# Side-chain changes in an antibody Fv against a Pcc1-like subunit

The target was the KEOPS complex Pcc1-like subunit from a Thermoprotei archaeon.

Target sequence: MHKVELAIEIPERKLLKSLYQSLQAECKAPVDRSGRNIVTVRIVNKNLLISITSKNISNLRAVTNTYLYLIYAALSTLEAVNKY

Starting Fv, numbered sequentially along each chain: VH: EVQLQESGPSLVKPSQTLSLTCSVTGDSVTSDNWSWIRKFPGNKLEYMGYISSEGETYYHPSLKSRISITRDTSKNQHYLQLSSVTTEDTATYYCANRGTEYWGEGTLVTVSA VL: DIVLTQSPATLSVTPGDSVSLSCRASQSLFKFLHWYQQKSHESPRLLIKYANKLHSGIPSRFSGSGSGTDFTLSINSVETEDFGMYFCQQRLMMILTFGGGTKLEIK

Structure prediction before any mutation:
Amino acid sequence: MHKVELAIEIPERKLLKSLYQSLQAECKAPVDRSGRNIVTVRIVNKNLLISITSKNISNLRAVTNTYLYLIYAALSTLEAVNKY
Amino acid sequence: EVQLQESGPSLVKPSQTLSLTCSVTGDSVTSDNWSWIRKFPGNKLEYMGYISSEGETYYHPSLKSRISITRDTSKNQHYLQLSSVTTEDTATYYCANRGTEYWGEGTLVTVSA
Amino acid sequence: DIVLTQSPATLSVTPGDSVSLSCRASQSLFKFLHWYQQKSHESPRLLIKYANKLHSGIPSRFSGSGSGTDFTLSINSVETEDFGMYFCQQRLMMILTFGGGTKLEIK
Repeated sequence: MHKVELAIEIPERKLLKSLYQSLQAECKAPVDRSGRNIVTVRIVNKNLLISITSKNISNLRAVTNTYLYLIYAALSTLEAVNKY
Repeated sequence: EVQLQESGPSLVKPSQTLSLTCSVTGDSVTSDNWSWIRKFPGNKLEYMGYISSEGETYYHPSLKSRISITRDTSKNQHYLQLSSVTTEDTATYYCANRGTEYWGEGTLVTVSA
Repeated sequence: DIVLTQSPATLSVTPGDSVSLSCRASQSLFKFLHWYQQKSHESPRLLIKYANKLHSGIPSRFSGSGSGTDFTLSINSVETEDFGMYFCQQRLMMILTFGGGTKLEIK
């Protein structure tokens, strides 16, 4: 089993809460083919804590990148709005 | 606006405990996570650890046996204690929030006999 | 542990030159890399967030690029106030880490 633990700071409280709820719902959905990926998402102060466990290192990397992309996209959207 | 100020001794003897205070103004110490960073001679930065708004602490593995970060919410301060110092602990010490957006001015601490 | 390797260690330039500073990570950070500037006798200053997002109040001559393990900070037409240290910082772990720094100095 391979594991990654991430701590992403999201200072905007409403965005943090909204993103947490979205990712939590996705973690609970039966989307993997055999339950081979375990993803947990928590909030600890301004940090979104993400734990990903998988039997396969390639799959671990793919799932990790998916979550990082979603979080980055959310952060980029907020930054673009604040500029304009 | 958030302001941070370090205070404490500038000279500490080997084997003693280095103790520094960070005073926070413009925000509550319970509203953010608060960290200590140091800069060695030669310009290397080391993130030492932080205390969360809820009082949990997280430390750099290399310092875990010697470091303590605490806070006093009534004084709106957080503190660094580093035990068993050697000359290799000579550095400029900064307090900052965990996100490293707000920094104190830094205080040079020299460890010398 | 994530190791950040910055190069070159020192970069000597004349004001008006354009420069690029490198930061390489020991594992993929995706976009979760910030850049800081530290001038003599000052505290570090945030320049770039998330690899390429210019921080508020930072001059547009600064820019960042890269993703994964290879990141670049660019300064278009260096000004005299830009000399000092530059650090990259990873933003993926509970304990943040900095690169070893690049010193930008006057030629």

All structures and outcomes described here were computed, not measured.

## Light-chain Leu92→Phe

With light-chain Leu92→Phe, the binder was predicted to hold the target less tightly. In CDR-L3, Leu92 had formed a backbone hydrogen bond with target Ala7 on a strand and rested against Leu68 on a helix. The candidate docked differently, with Phe92 against target Ser22, suggesting that the ring was too bulky for the original site. Leucine stayed.

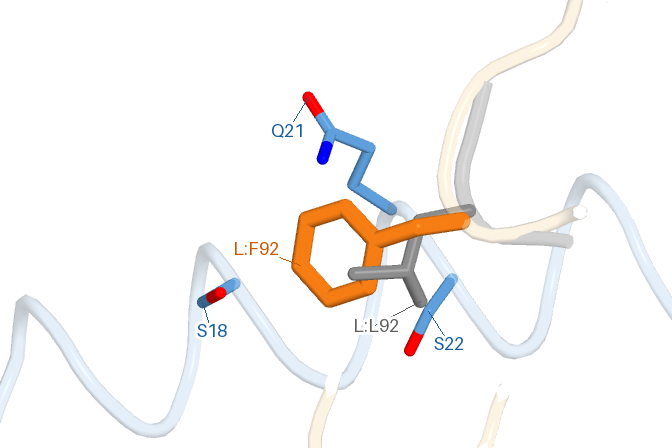
Light-chain Leu92→Phe (old side chain gray, new orange) near target Ser18, Gln21 and Ser22 (blue), with the old binder laid onto the new pose. Throughout, dashed lines are the polar contacts of just the one model drawn; a bond that most other predictions lack is treated as absent in the text.

## Heavy-chain Asp32→Tyr + light-chain Leu54→Glu

The model suggested that heavy-chain Asp32→Tyr + light-chain Leu54→Glu left affinity far lower than before. Asp32 in CDR-H1 had formed a salt bridge with target Lys46, though near the like-charged Glu9; Leu54 in CDR-L2 had no consistent contact. The candidate could not be placed reliably and was dropped. Losing the salt bridge may have mattered, but neither change was tested alone.

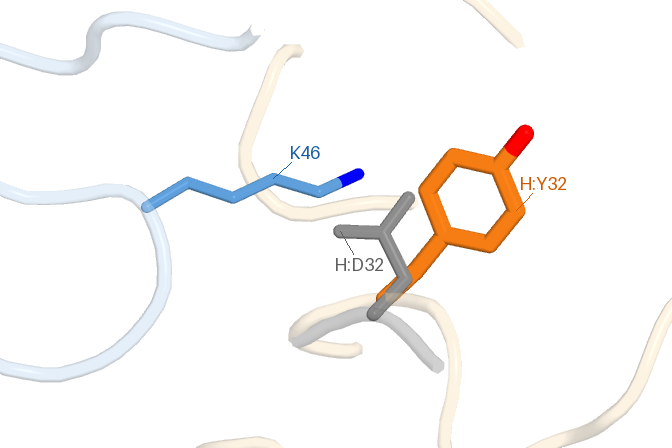
Heavy-chain Asp32→Tyr near target Lys46, with the candidate laid onto the earlier pose.

## Light-chain Lys31→Met + Lys53→Met

For light-chain Lys31→Met + Lys53→Met, the result was that predicted binding deteriorated sharply. Both lysines, in CDR-L1 and CDR-L2 respectively, had lain against target Tyr72, and Lys53 also touched Glu79. No dependable pose emerged. Methionine keeps a long side chain but lacks charge, so attraction to Glu79 may have been lost. The starting design remained the best design so far.

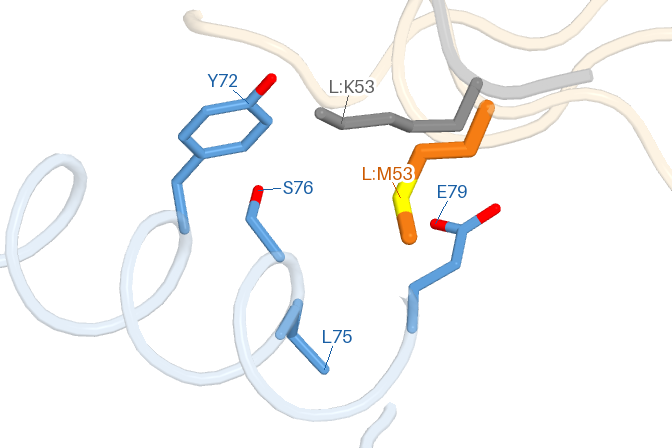
Light-chain Lys53→Met near target Tyr72, Leu75, Ser76 and Glu79, with the candidate laid onto the earlier pose.

## Light-chain Met93→Tyr

Owing to light-chain Met93→Tyr, the modelled interaction was reinforced. Met93 in CDR-L3 had only grazed target Glu5 and Ala7, whereas tyrosine settled against Leu6. The broad ring probably covered this hydrophobic part of the strand better, outweighing a lost contact between light-chain Phe32 and target Tyr72. The change was carried forward.

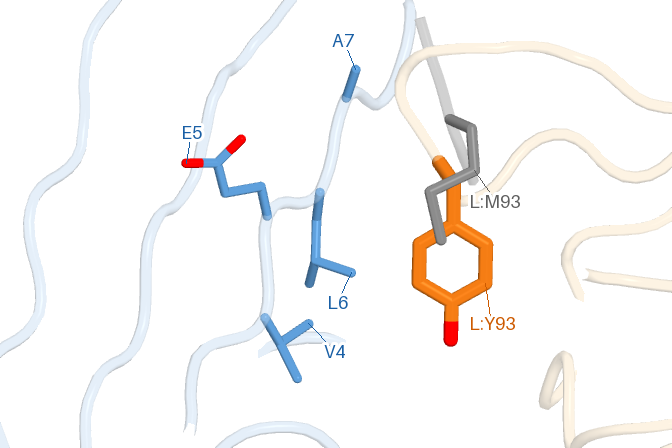
Light-chain Met93→Tyr beside target Val4, Glu5, Leu6 and Ala7.

## Light-chain Tyr50→Phe + Met94→Val

The light-chain Tyr50→Phe + Met94→Val candidate was predicted to bind better. Tyr50 in CDR-L2 had hydrogen-bonded to the backbone of target Glu9 and touched Tyr72 and Leu75; phenylalanine, lacking the hydroxyl, lay against Glu9 and Pro11. In CDR-L3, Met94 had contacted target Ala7 and Leu49, whereas valine met Glu5 and Ala7 and formed a backbone hydrogen bond with Glu5.

Elsewhere, light-chain Phe30 moved from target Leu68 and Tyr69 to Leu75, and heavy-chain Asp32 lost its salt bridge. Valine favors an extended backbone and may have helped the loop pair with the target strand, but the two contributions could not be separated. Both changes were kept.

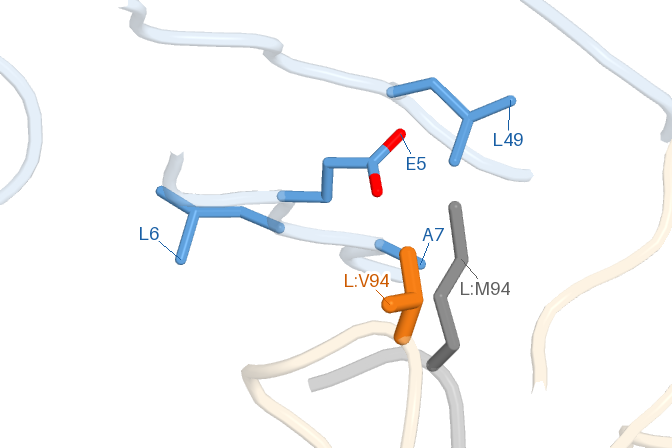
Light-chain Met94→Val beside target Glu5, Leu6, Ala7 and Leu49.

## Heavy-chain Gly99→Asn

With heavy-chain Gly99→Asn, the binder was predicted to hold the target far less tightly. Either residue at this CDR-H3 position only brushed target Glu9, but neighboring heavy-chain Arg98 lost its hydrogen bond to target Asn47, and light-chain Phe30 left Leu75. These differences hardly explained so large a loss; the loop may have needed glycine's backbone freedom. Glycine stayed.

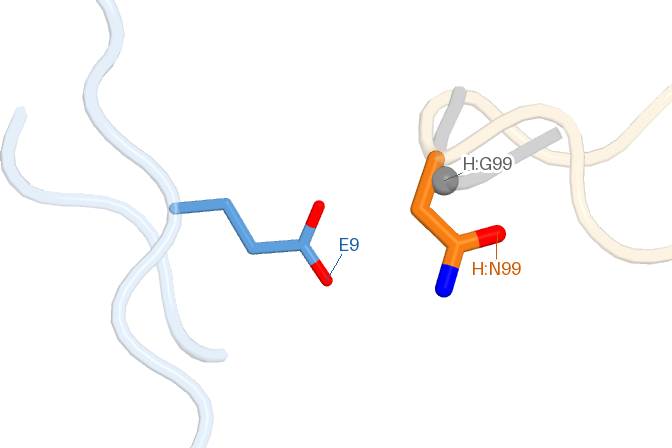
Heavy-chain Gly99→Asn near target Glu9.

## Heavy-chain Asn33→Phe

The model suggested that heavy-chain Asn33→Phe left affinity far below that of the best design so far. Asn33 in CDR-H1 had lightly touched target Val44, Asn45 and Asn47. The candidate had no trustworthy pose and was discarded. A large nonpolar ring plausibly suited this mostly polar turn poorly.

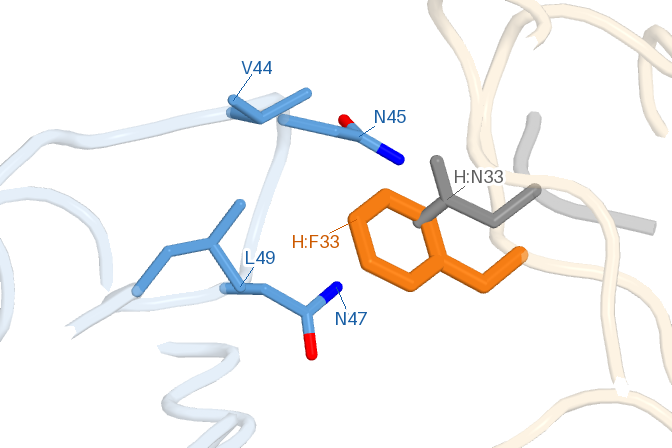
Heavy-chain Asn33→Phe near target Val44, Asn45, Asn47 and Leu49.

## Light-chain Leu92→Ala

For light-chain Leu92→Ala, the result was that predicted binding improved. Alanine gave up contact with target Ile8 but kept the backbone hydrogen bond to Ala7 and the contact with Leu68. Among other rearrangements, heavy-chain Asp32 exchanged a hydrogen bond to target Asn45 for its former salt bridge with Lys46, heavy-chain Asn33 bonded to the Asn45 backbone, and light-chain Phe30 returned to Leu68.

Given the earlier loss with phenylalanine, a small side chain here probably let the whole Fv seat more comfortably. This candidate became the best design so far.

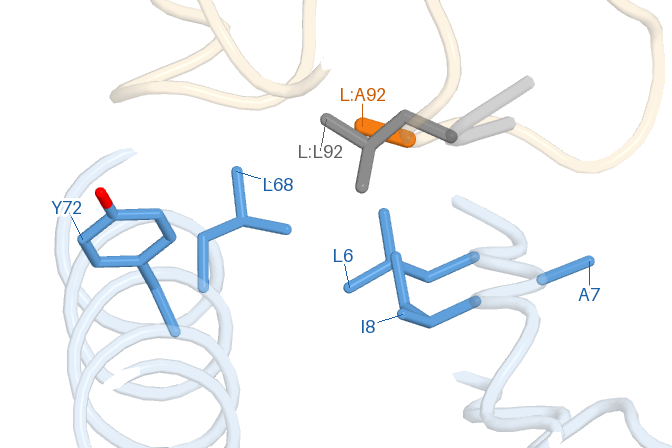
Light-chain Leu92→Ala near target Leu6, Ala7, Ile8, Leu68 and Tyr72.

## Heavy-chain Ser53→Asp + Tyr58→Arg

After heavy-chain Ser53→Asp + Tyr58→Arg, the modelled interaction was essentially undisturbed. In CDR-H2, aspartate touched target Asn45 as serine had. Tyr58 had hydrogen-bonded to target Arg42; arginine instead formed a salt bridge with Glu5 while bringing positive charge near Arg42. Attraction and repulsion may have cancelled. Neither change was kept.

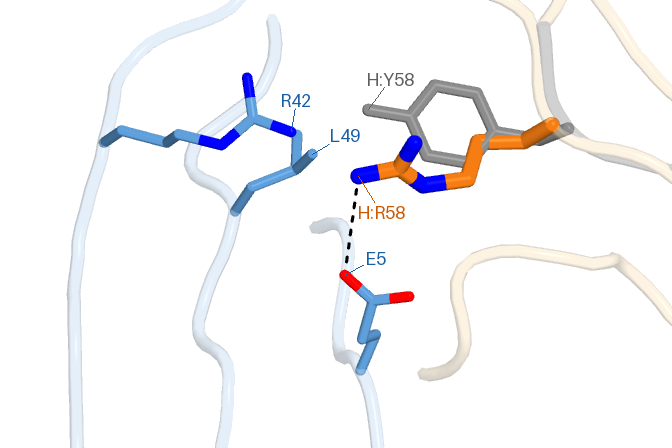
Heavy-chain Tyr58→Arg near target Glu5, Arg42 and Leu49.

## Heavy-chain Glu101→Tyr

The heavy-chain Glu101→Tyr candidate was predicted to bind worse. Glu101 in CDR-H3 had sat near the like-charged target Glu9. Tyrosine removed that pairing, but the pose shifted, placing the ring against target Asp32 and Arg33. Heavy-chain Ser31 and Glu54 lost contact with target Asn45 and Val44, respectively, and light-chain Phe50 left Leu75. These losses possibly outweighed any electrostatic relief, and glutamate stayed.

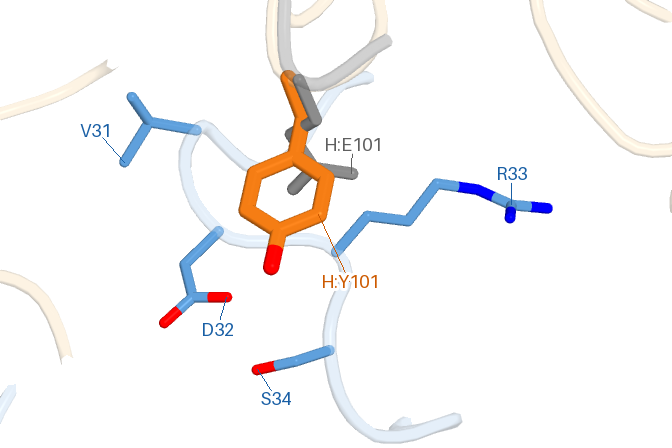
Heavy-chain Glu101→Tyr near target Val31, Asp32, Arg33 and Ser34, with the old binder laid onto the new pose.

## Light-chain Phe50→Tyr

With light-chain Phe50→Tyr, the binder was predicted to hold the target far less tightly. In the best design so far, Phe50 rested on target Tyr72 and Leu75. The candidate docked differently, its tyrosine hydrogen-bonding to target Glu26 and touching Val31, Thr66 and Leu70. Tyrosine had fitted the original site in earlier designs, so the cost of its hydroxyl may have depended on the intervening CDR-L3 changes. Phenylalanine stayed.

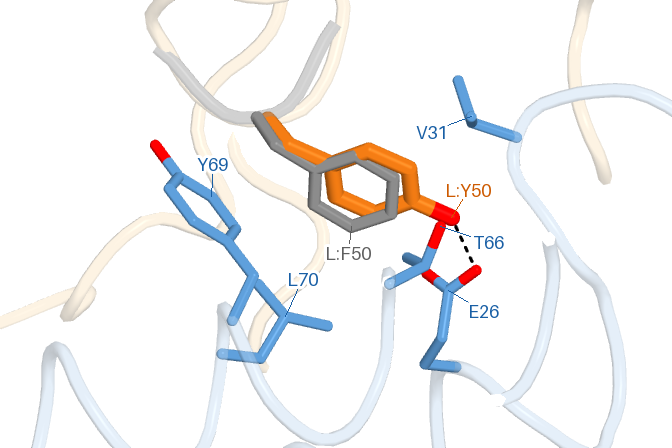
Light-chain Phe50→Tyr near target Glu26, Val31, Thr66 and Leu70, with the old binder laid onto the new pose.

## Heavy-chain Tyr58→Arg + Glu101→Tyr

The model suggested that heavy-chain Tyr58→Arg + Glu101→Tyr left affinity about where it was. Arg58 again replaced the hydrogen bond to target Arg42 with a salt bridge to Glu5, close to Arg42's positive charge. Tyr101 removed the like-charge pairing with target Glu9 and merely grazed that residue. The contacts did not reveal why it was tolerated here but not alone. Neither change was retained.

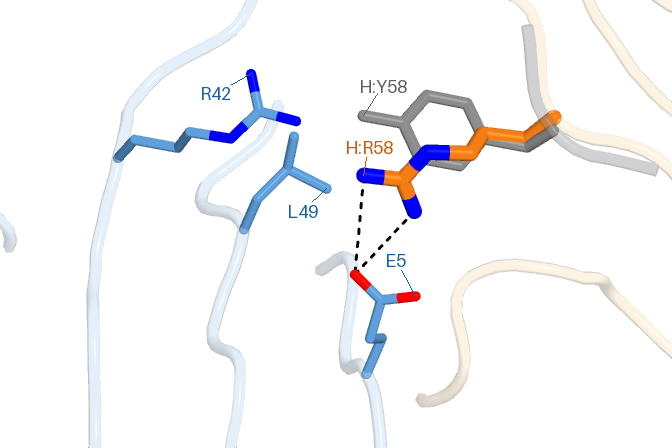
Heavy-chain Tyr58→Arg beside target Glu5, Arg42 and Leu49.

## Light-chain Phe30→Trp

For light-chain Phe30→Trp, the result was that predicted binding deteriorated. Phe30 in CDR-L1 had nestled among Leu68, Tyr69 and Tyr72 on the target helix. Tryptophan appeared in another pose, against target Leu15, Ser18, Leu19, Ala74 and Thr77. Its larger ring probably fitted the original patch poorly, and the change was dropped.

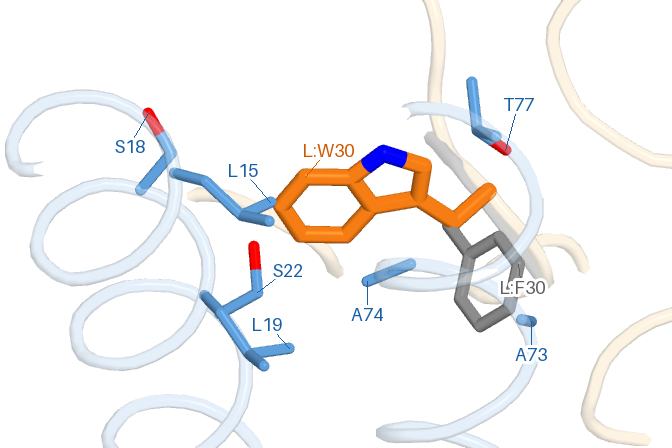
Light-chain Phe30→Trp near target Leu15, Ser18, Leu19, Ala74 and Thr77, with the old binder laid onto the new pose.

## Heavy-chain Asn33→Phe + Gly99→Ser

Owing to heavy-chain Asn33→Phe + Gly99→Ser, the modelled interaction was severely undermined. Phenylalanine lay against target Val44 and Asn47 but lost asparagine's hydrogen bond to the Asn45 backbone. Serine, like glycine, scarcely reached target Glu9. Asn33→Phe alone had already caused a large loss, so serine's share remained unknown. Both changes were discarded.

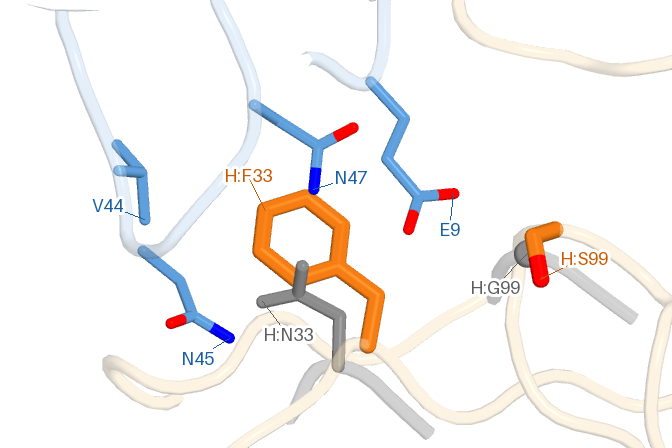
Heavy-chain Asn33→Phe + Gly99→Ser near target Glu9, Val44, Asn45 and Asn47.

## Heavy-chain Ser53→Asp

The heavy-chain Ser53→Asp candidate was predicted to bind about as well as the best design so far. Both side chains touched target Asn45, and the added charge found no salt-bridge partner. Nearby contacts were exchanged, with heavy-chain Tyr58 reaching target Leu49 and heavy-chain Glu54 leaving Val44. The position seemed to accept either small polar residue, and serine stayed.

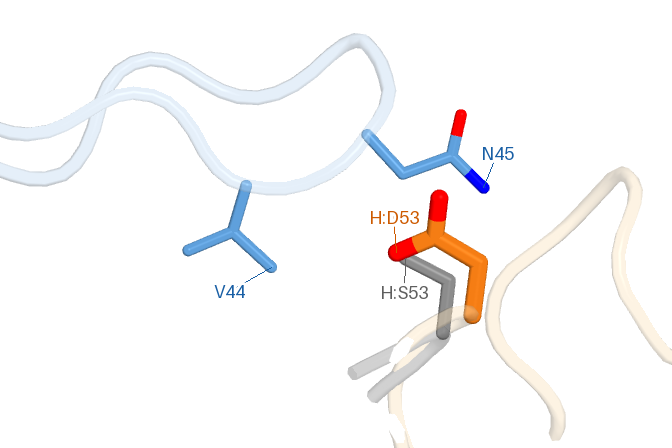
Heavy-chain Ser53→Asp beside target Val44 and Asn45.

## Heavy-chain Arg98→Lys

With heavy-chain Arg98→Lys, the binder was predicted to hold the target less tightly. Arg98 in CDR-H3 had only skimmed target Ala7 and Asn47, whereas lysine hydrogen-bonded to Asn47 and the Ala7 backbone. The light chain also gained contacts, although heavy-chain Glu54 left target Val44. The contacts did not account for the loss. Arginine stayed.

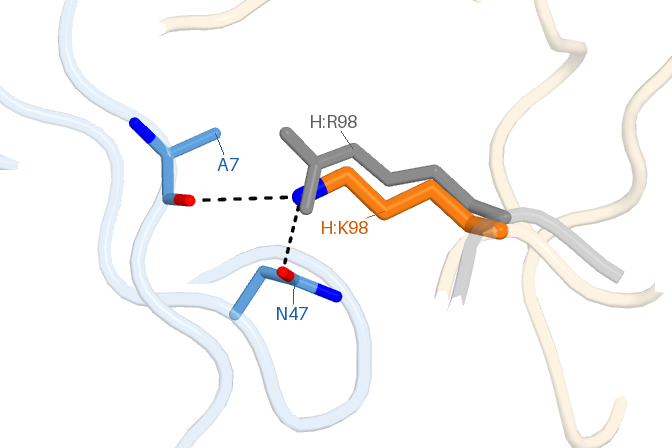
Heavy-chain Arg98→Lys near target Ala7 and Asn47.

## Light-chain Tyr50→Phe + Leu92→Ala + Met93→Tyr + Met94→Val

The best design overall combined these light-chain changes with the original heavy chain, and was predicted to bind far better than the starting design.

Final sequence: VH: EVQLQESGPSLVKPSQTLSLTCSVTGDSVTSDNWSWIRKFPGNKLEYMGYISSEGETYYHPSLKSRISITRDTSKNQHYLQLSSVTTEDTATYYCANRGTEYWGEGTLVTVSA VL: DIVLTQSPATLSVTPGDSVSLSCRASQSLFKFLHWYQQKSHESPRLLIKFANKLHSGIPSRFSGSGSGTDFTLSINSVETEDFGMYFCQQRAYVILTFGGGTKLEIK

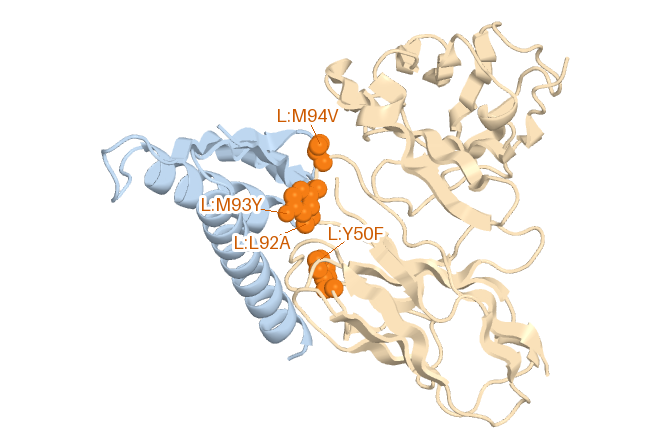
The final complex, with the target pale blue, the binder pale orange and side chains that differ from the start as orange spheres.

## What this target wants from a binder

The predictions favored a CDR-L3 that paired backbone to backbone with target Glu5 and Ala7. Light-chain position 92 did best small and 93 aromatic, while Arg91 formed a salt bridge with target Glu9. Light-chain Val94 completed the pairing, although it was never tested alone. Along the target helix from Leu68 to Leu75, light-chain Phe30, Phe32 and Phe50 supplied nonpolar rings, with light-chain Lys31 on target Tyr72 and Lys53 paired with target Glu79.

The favored heavy-chain surface was polar: Asp32 and Glu56 formed salt bridges with target Lys46 and Arg42, respectively, and heavy-chain Asn33 bonded to the backbone of target Asn45. Heavy-chain Arg98 and Gly99 were best retained despite their sparse contacts, whereas positions 53 and 58 tolerated the changes tried.

The predictions argued against added bulk at light-chain 30 or 92, a restored hydroxyl at light-chain 50, replacing both interface lysines with methionine, and phenylalanine at heavy-chain 33. Neither extra hydrogen bonds nor removal of a like-charge pair guaranteed better predicted binding.